This site asks a helical binder to satisfy several kinds of chemistry at once. Its strands mix aromatic and aliphatic side chains with acidic ones, and the surrounding loops present charges, amides and exposed backbone. Polar groups covered here give up water and need new partners.

The target is a glyoxalase-like domain-containing protein from Acanthopleuribacteraceae: MHQSKLCTLVIDCPPQEFQQAVAFWSHALGRRPPEGADLGKRYVEMEVPVDRIQVLLQQSEDSPAVHLDIETDDVDAEVARLEAAGAERKRQVRTWWVMKAPSGHDFCVVKPQSQDFPAGANQWDGSGE

The starting design is a 70-residue minibinder: GPSFEALQRQFARFARLVREGSPEAEESARRTKFAALGLAKYLKRQGSPDAPEAHRMALEASQEHLELSH

Structure prediction before any mutation:
């Protein structure tokens, strides 16, 4: 038995485009990085109300994309559940997995990110394996 | 107030755990991020001169948490 939910929308931008991407997405979404944030970091978080999904800009050498992060209290169990549904493990980084959905979209399975986890999370039965 | 002093102690522990490479650093960063965010908003509404420092703590803890958890 474990829990998971969507926690973050991640906008993946090439490093050379990153500063412009921060400015554009801030304007487009009507949200901006917190005052004083270092915009040269690998990750730039948009300022969001506490009850909304996090929006994160990430410097990435891959093609521009948007991917989802799923947070969970048991990464191995969530990866196994998603593999049974047709996802493939792509790469593990320390405590989290990059996965590929059957549709070809990358997404990540991470440890809890939100303040109130597991509030609003789905609960999955781990019986059977 | 006492709440800001508690945040300062929590932040100091978080910073030590990160420096030491502790397996506790990720969860400490997450907790410190949200403690600092909440207090910064409260202090700003109260007009407290401590609000800017609580905000800076929130930024640092948030960045460390992102680096540790992604």
């Amino acid at each position: 038995m474990h829990q998971s939910k969507l926690c973050t929308l991640v906008i993946d931008c090439p490093p050379q485009e990153f500063q412009q991407a921060v400015a554009f997405w801030s304007h487009a979404l009507g949200r901006r990085p917190p005052e004083g944030a270092d915009l040269g970091k690998r990750y730039v978080e948009m300022e969001v109300p506490v009850d909304r999904i996090q929006v994160l800009l990430q410097q990435s050498e891959d093609s521009p994309a948007v991917h989802l992060d799923i947070e969970t209290d048991d990464v191995d169990a969530e990866v196994a559940r998603l593999e049974a549904a047709g996802a493939e493990r792509k790469r593990q980084v320390r405590t989290w997995w990059v996965m590929k959905a059957p549709s070809g979209h990358d997404f990540c399975v991470v440890k809890p990110q939100s303040q109130d986890f597991p509030a609003g999370a789905n609960q999955w039965d781990g019986s059977g394996e | 107030g006492p709440s800001f002093e508690a945040l300062q102690r929590q932040f100091a522990r978080f910073a030590r755990l990160v420096r030491e490479g502790s397996p506790e650093a990720e969860e400490s960063a997450r907790r410190t991020k949200f403690a600092a965010l909440g207090l910064a908003k409260y202090l700003k509404r109260q007009g407290s001169p401590d609000a800017p420092e609580a905000h800076r703590m929130a930024l640092e803890a948030s960045q460390e948490h992102l680096e540790l958890s992604h």

All structures and binding outcomes here are computed, and none has been measured. Each candidate mutates the reference, meaning the best design so far.

## Candidate 1

Arg30 goes to Thr and His70 to Val. On helix 2, Arg30 lies against target Pro112 and Gln113 and hydrogen-bonds to the Ser114 backbone. The C-terminal His70 contacts target Tyr43 and Trp96 and hydrogen-bonds to Asp69.

With both mutations, predicted binding goes down. Thr30 makes no lasting contact, while Val70 keeps Tyr43 and bonds to Trp96 through its backbone but loses Asp69. Either loss could be responsible.

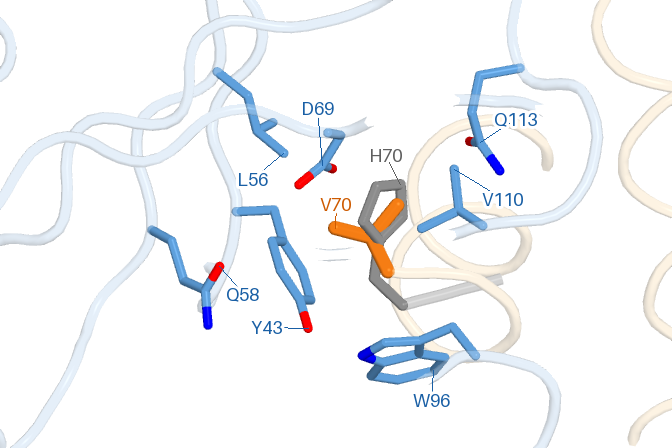
His70 to Val, with the old side chain gray, the new one orange and target residues, including Tyr43, Asp69 and Trp96, blue. Here and below, any dashes link polar atoms that lie close in one sampled model; the description keeps to bonds found in a majority of the models.

## Candidate 2

The mutations are Phe34 to Thr, His65 to Tyr, Glu67 to Gln and His70 to Leu. Phe34 rests on target Ser114 and Gln115, His65 on Gln113, and His70 on Tyr43 and Trp96. Glu67 touches target Tyr43, and its backbone bonds to Arg94.

The set is expected to make a much looser binder. No reliable bound arrangement emerges, so contacts cannot explain why.

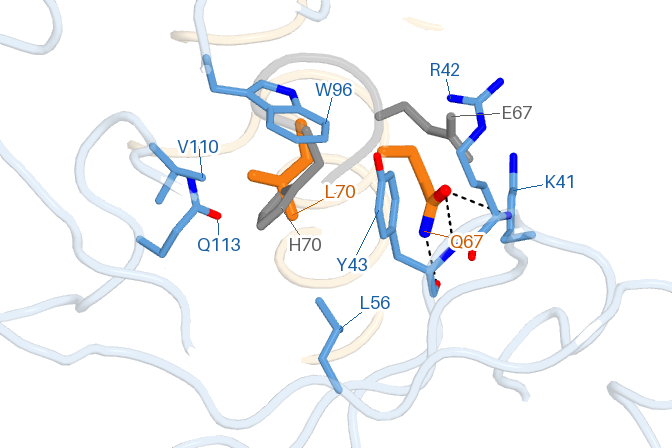
His70 to Leu and Glu67 to Gln near target Arg42, Tyr43 and Trp96.

## Candidate 3

Ala40, on helix 2 with no regular target contact, goes to Ser.

The change leaves predicted affinity about the same. Ser40 also stays clear of the target, so its hydroxyl presumably has little to offer. The reference stays.

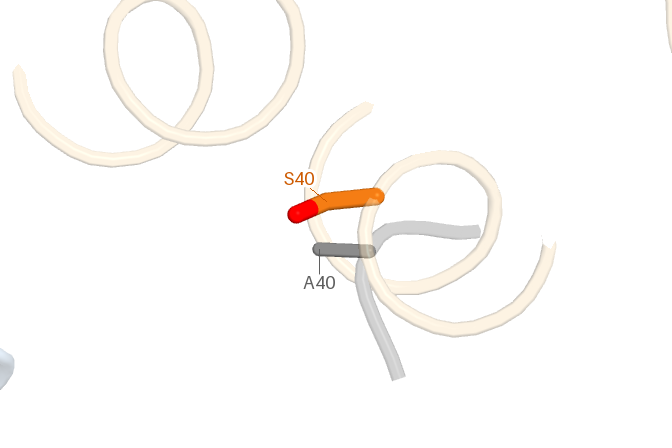
Ala40 to Ser, with no target residue close enough to draw.

## Candidate 4

This candidate combines Glu26 to Asp, Arg30 to Ser, Glu67 to His and Leu68 to Glu. Glu26 grazes target Thr95 and Lys111, and Leu68 grazes Arg94 and Trp96. Arg30 holds the target's Pro112–Ser114 loop, and Glu67 contacts Tyr43 and Arg94.

Relative to the reference, predicted binding deteriorates sharply, and the binder's placement becomes uncertain. Shortening Arg30 is a plausible cause, but nothing isolates it.

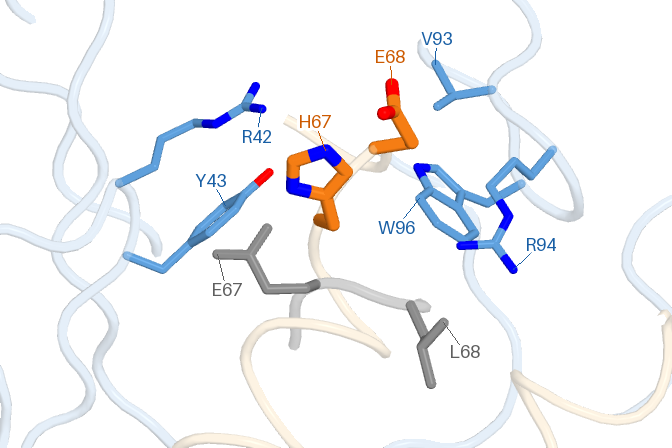
Glu67 to His and Leu68 to Glu near target Tyr43, Arg94 and Trp96.

## Candidate 5

Glu26 goes to Tyr, Lys33 to Arg, Leu59 to Phe and Ser69 to Ala. Glu26 skims target Thr95 and Lys111, Lys33 forms a salt bridge with Glu45, Leu59 covers Pro34, Gly36 and Ala37, and Ser69 hydrogen-bonds to Gln113.

These mutations are predicted to leave a far poorer binder. Without a trustworthy model of the complex, the cause remains open.

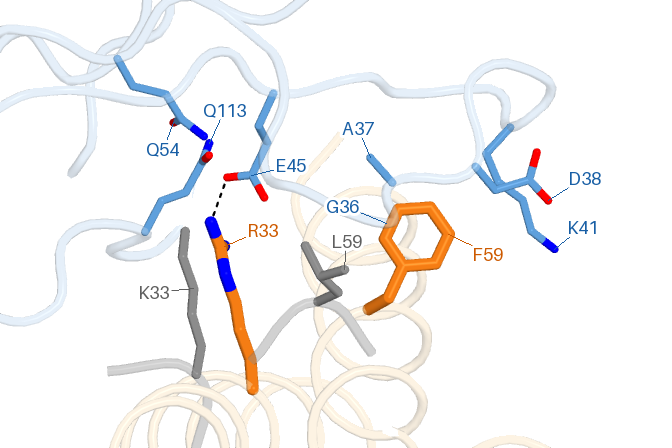
Leu59 to Phe and Lys33 to Arg near target Gly36, Ala37 and Glu45.

## Candidate 6

Glu67 goes to Ala. This helix 3 residue leans on target Tyr43 and bonds to Arg94 through its backbone.

In the modelled complex, the variant binds about as favorably as the reference and does not replace it. The Tyr43 contact goes, the backbone bond survives, and binder Gln63 gains a hydrogen bond to the Tyr43 backbone. The glutamate side chain seems dispensable.

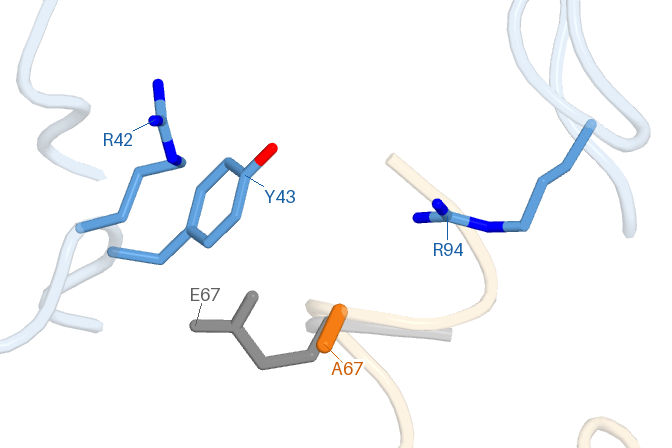
Glu67 to Ala beside target Arg42, Tyr43 and Arg94.

## Candidate 7

Ser69, which hydrogen-bonds to target Gln113 from the end of helix 3, goes to Leu.

With this mutation, expected binding goes down. Leu69 presses against target Trp96 and Gln113 but has no hydroxyl to bond with, and neighboring His70 loses its bond to target Asp69. The added nonpolar contact apparently does not repay those losses.

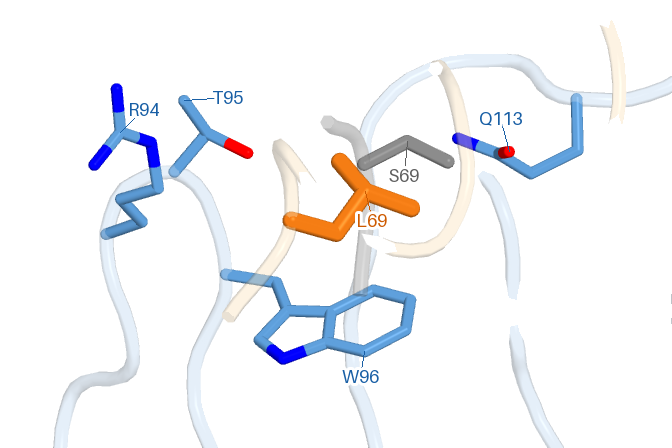
Ser69 to Leu beside target Trp96 and Gln113.

## Candidate 8

Ala58, on helix 3 and without a consistent target contact, goes to Tyr.

This is predicted to make a tighter binder, which becomes the reference. Tyr58 reaches target Pro34. Aromatic rings stack well on proline, and this one probably covers surface that alanine cannot reach.

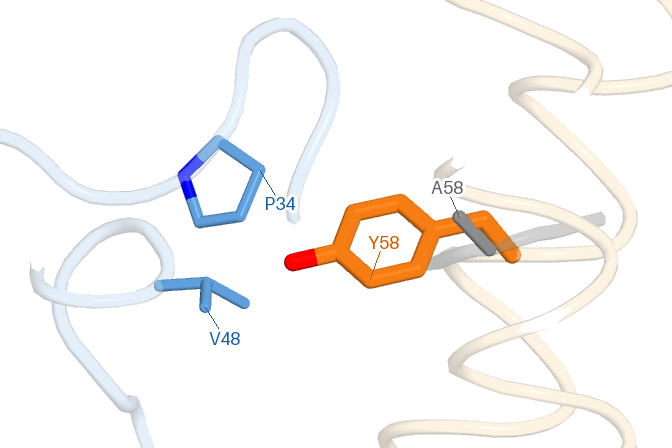
Ala58 to Tyr beside target Pro34 and Val48.

## Candidate 9

The mutations are Glu26 to Asp, Gly38 to Glu, Ala40 to Ser and Leu66 to Tyr. In this reference, Glu26 lies against target Lys111, and Leu66 against Tyr43, Glu45 and Leu56. Gly38 and Ala40 have no steady partners.

Together they increase predicted affinity, and all four carry forward. Tyr66 keeps the leucine's contacts and hydrogen-bonds to target Glu45, as Tyr58 now does too. Asp26 only brushes target Lys111, Glu38 brushes Gln115, and Ser40 remains out of contact. A phenol suits a nonpolar patch edged by a carboxylate, so Tyr66 is an attractive explanation, though untested alone.

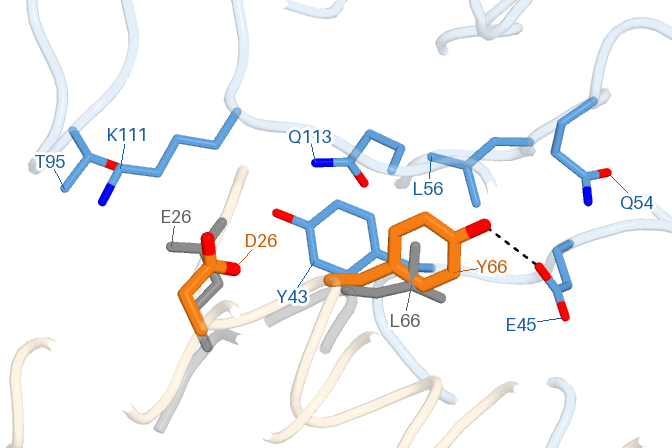
Leu66 to Tyr and Glu26 to Asp near target Tyr43, Glu45, Leu56 and Lys111.

## Candidate 10

Ser62, on helix 3 and now only lightly touching target Glu45, goes to Asn.

Relative to the reference, computed binding deteriorates. Asn62 hydrogen-bonds to Glu45, but binder Lys33 loses its salt bridge to that residue, and Gln63 loses its bond to the target Tyr43 backbone. The larger amide may disturb an already crowded network.

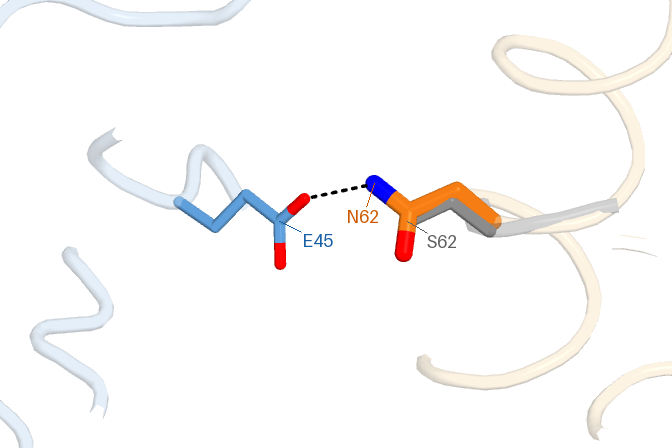
Ser62 to Asn beside target Glu45.

## Candidate 11

Arg30 goes to Asn and Phe34 to His. Between them, the original residues cover the target loop from Pro112 to Gln115, with Arg30 bonded to the Ser114 backbone.

The pair is predicted to leave a much poorer binder. Asn30 bonds to the target backbone at Pro112 and Gln113, while His34 bonds to the Gln113 backbone and touches Gln115. Binder Ser69 loses its Gln113 bond. The new hydrogen bonds seemingly cannot replace the reach and packing of the larger side chains.

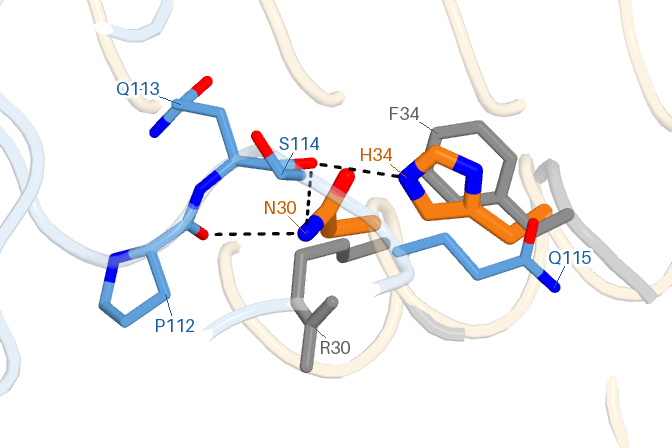
Arg30 to Asn and Phe34 to His along target Pro112 to Gln115.

## Candidate 12

Gly1 goes to His, Asp26 to Gln, Glu38 to Gly and Tyr66 to Leu. Gly1 is away from the interface, while Asp26 and Glu38 graze target Lys111 and Gln115, respectively. Tyr66 sits on target Tyr43, Glu45 and Leu56 and bonds to Glu45.

In the modelled complex, this variant binds far less favorably. Gln26 meets target Lys111 and bonds to the Pro112 backbone, and His1 and Gly38 make no steady contact. Leu66 keeps Tyr43 and Leu56, but both tyrosine bonds to Glu45 disappear. That loss may matter, as may removing the acid near Lys111.

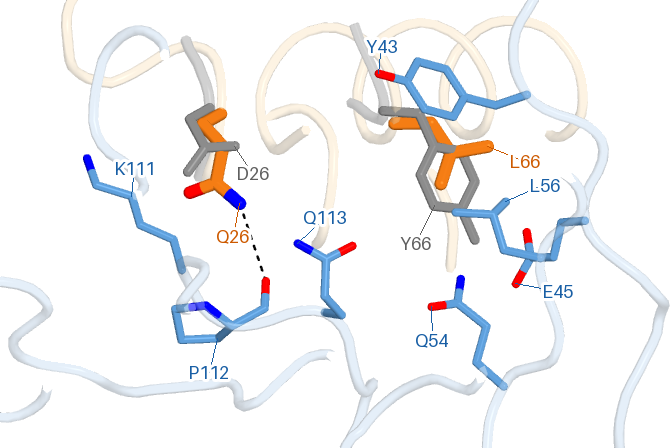
Tyr66 to Leu and Asp26 to Gln near target Tyr43, Glu45, Leu56 and Lys111.

## Candidate 13

Pro2 goes to Met and His65 to Met. Pro2 has no target partner, and His65, on helix 3, rests against target Gln113.

With both mutations, predicted binding goes up, giving a new reference. Met2 stays out of contact and Met65 keeps Gln113. Binder Asp26 gains a salt bridge with target Lys111, and Ser69 a backbone bond to Trp96. Flexible Met65 may let the helices settle better, although its effect is not separated from that of Met2.

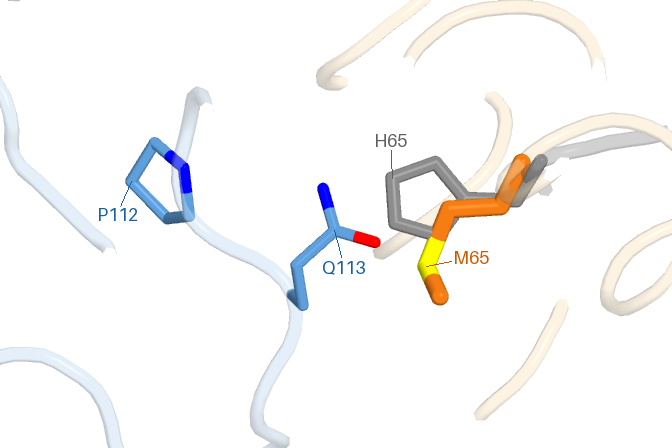
His65 to Met beside target Pro112 and Gln113.

## Candidate 14

The mutations are Gly1 to Gln, Glu38 to Gly, His55 to Tyr and Tyr66 to Leu. Gly1 is free of the target, Glu38 skims its Gln115, and His55 bonds to its Glu35 backbone. Tyr66 covers target Tyr43, Glu45 and Leu56, bonding to Glu45.

The expected result is a looser binder. Tyr55 keeps the backbone bond and adds packing on Glu35, while Gln1 and Gly38 lack partners. Leu66 retains its packing, but again both tyrosine bonds to Glu45 vanish. This supports Tyr66, with the caveat that Glu38, probably a better helix former than glycine, reverts both times.

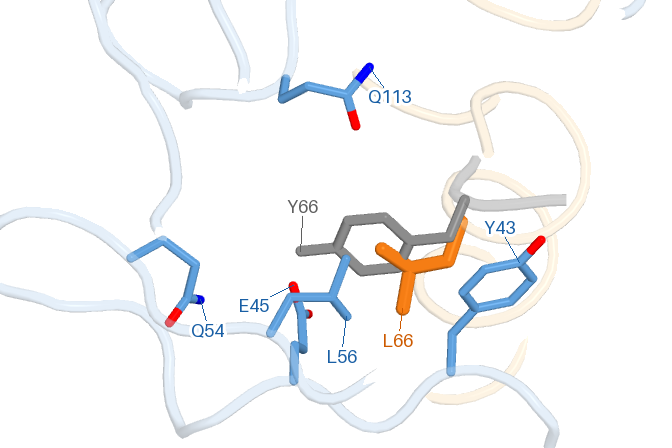
Tyr66 to Leu near target Tyr43, Glu45 and Leu56.

## Candidate 15

Leu59 goes to Ile and Glu67 to Lys. Leu59 lies across target Pro34, Gly36 and Ala37, and Glu67 against Tyr43.

Predicted affinity hardly changes, so the reference stays. Ile59 keeps only Pro34, and Lys67 still touches Tyr43. Elsewhere, some hydrogen bonds form and others break, perhaps cancelling out. As with the earlier alanine, position 67 appears not to need its negative charge.

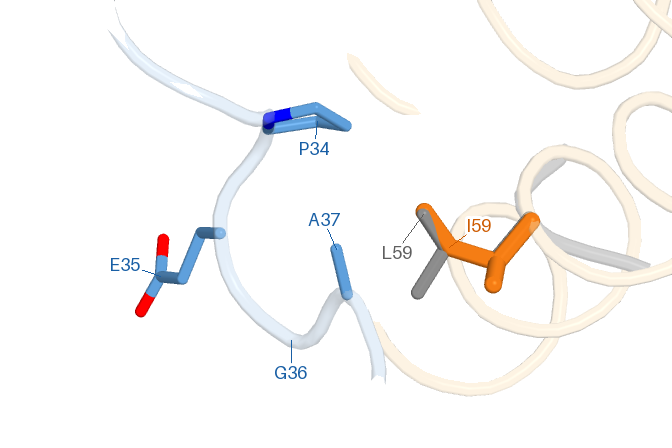
Leu59 to Ile beside target Pro34, Gly36 and Ala37.

## Candidate 16

Asp26 goes to Trp, Tyr58 to Lys, Gln63 to Tyr and Met65 to Leu. Asp26 forms salt bridges with target Arg94 and Lys111, and Tyr58 covers Pro34 and Val48 while bonding to Glu45. Gln63 touches target Lys41, and Met65 touches Gln113.

Relative to the reference, predicted binding deteriorates greatly. Trp26 trades salt bridges for packing on target Lys111 and Pro112, while Lys58 gives up its packing and pairs with Glu45. Tyr63 adds contacts with target Arg42 and Tyr43, and Leu65 scarcely reaches Gln113. Binder Phe34 and Leu37 also lose target Val48. Lost nonpolar cover and lost charge pairing at position 26 could both contribute.

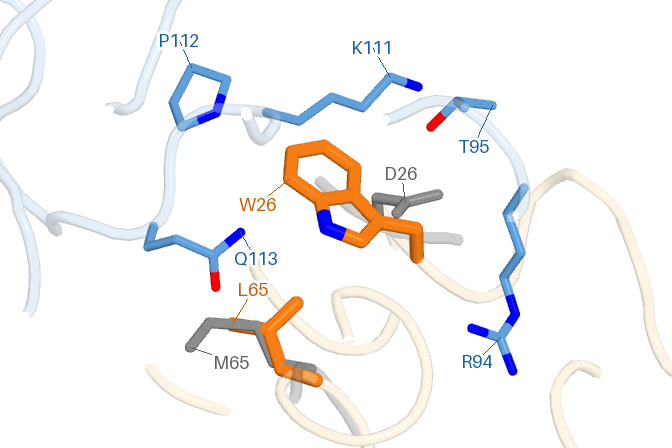
Asp26 to Trp and Met65 to Leu near target Arg94, Lys111, Pro112 and Gln113.

## What the predictions favor

The best design is candidate 13, predicted to bind far better than the start, with a confidently modelled interface: GMSFEALQRQFARFARLVREGSPEADESARRTKFAALELSKYLKRQGSPDAPEAHRMYLEASQEMYELSH

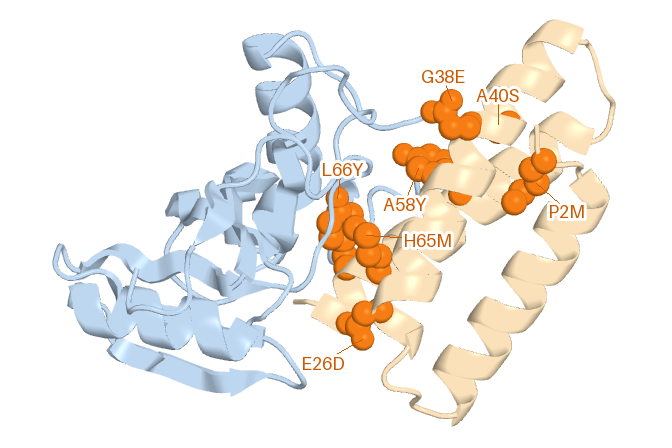
The final complex, with the target pale blue, the binder pale orange and side chains that differ from the start as orange spheres.

The predictions favor surrounding target Glu45 with binder Lys33, a small Ser62, and tyrosines at 58 and 66 whose rings also cover nonpolar surface. Tyr58, over target Pro34 and Val48, is the only gain shown by a single mutation.

Along the target's Pro112–Phe117 loop, they favor a long Arg30 bonding to backbone, an aromatic Phe34, a flexible Met65 and the Ser69 hydroxyl. An acid at binder position 26 complements target Arg94 and Lys111, and His70 reaches target Tyr43 and Asp69. Apart from Ser69, these preferences rest on combined mutations.

Binder positions 40 and 67 look tolerant. The models argue against enlarging Ser62 or Ser69, shortening Arg30, or surrendering either tyrosine, even when the replacement makes new contacts of its own.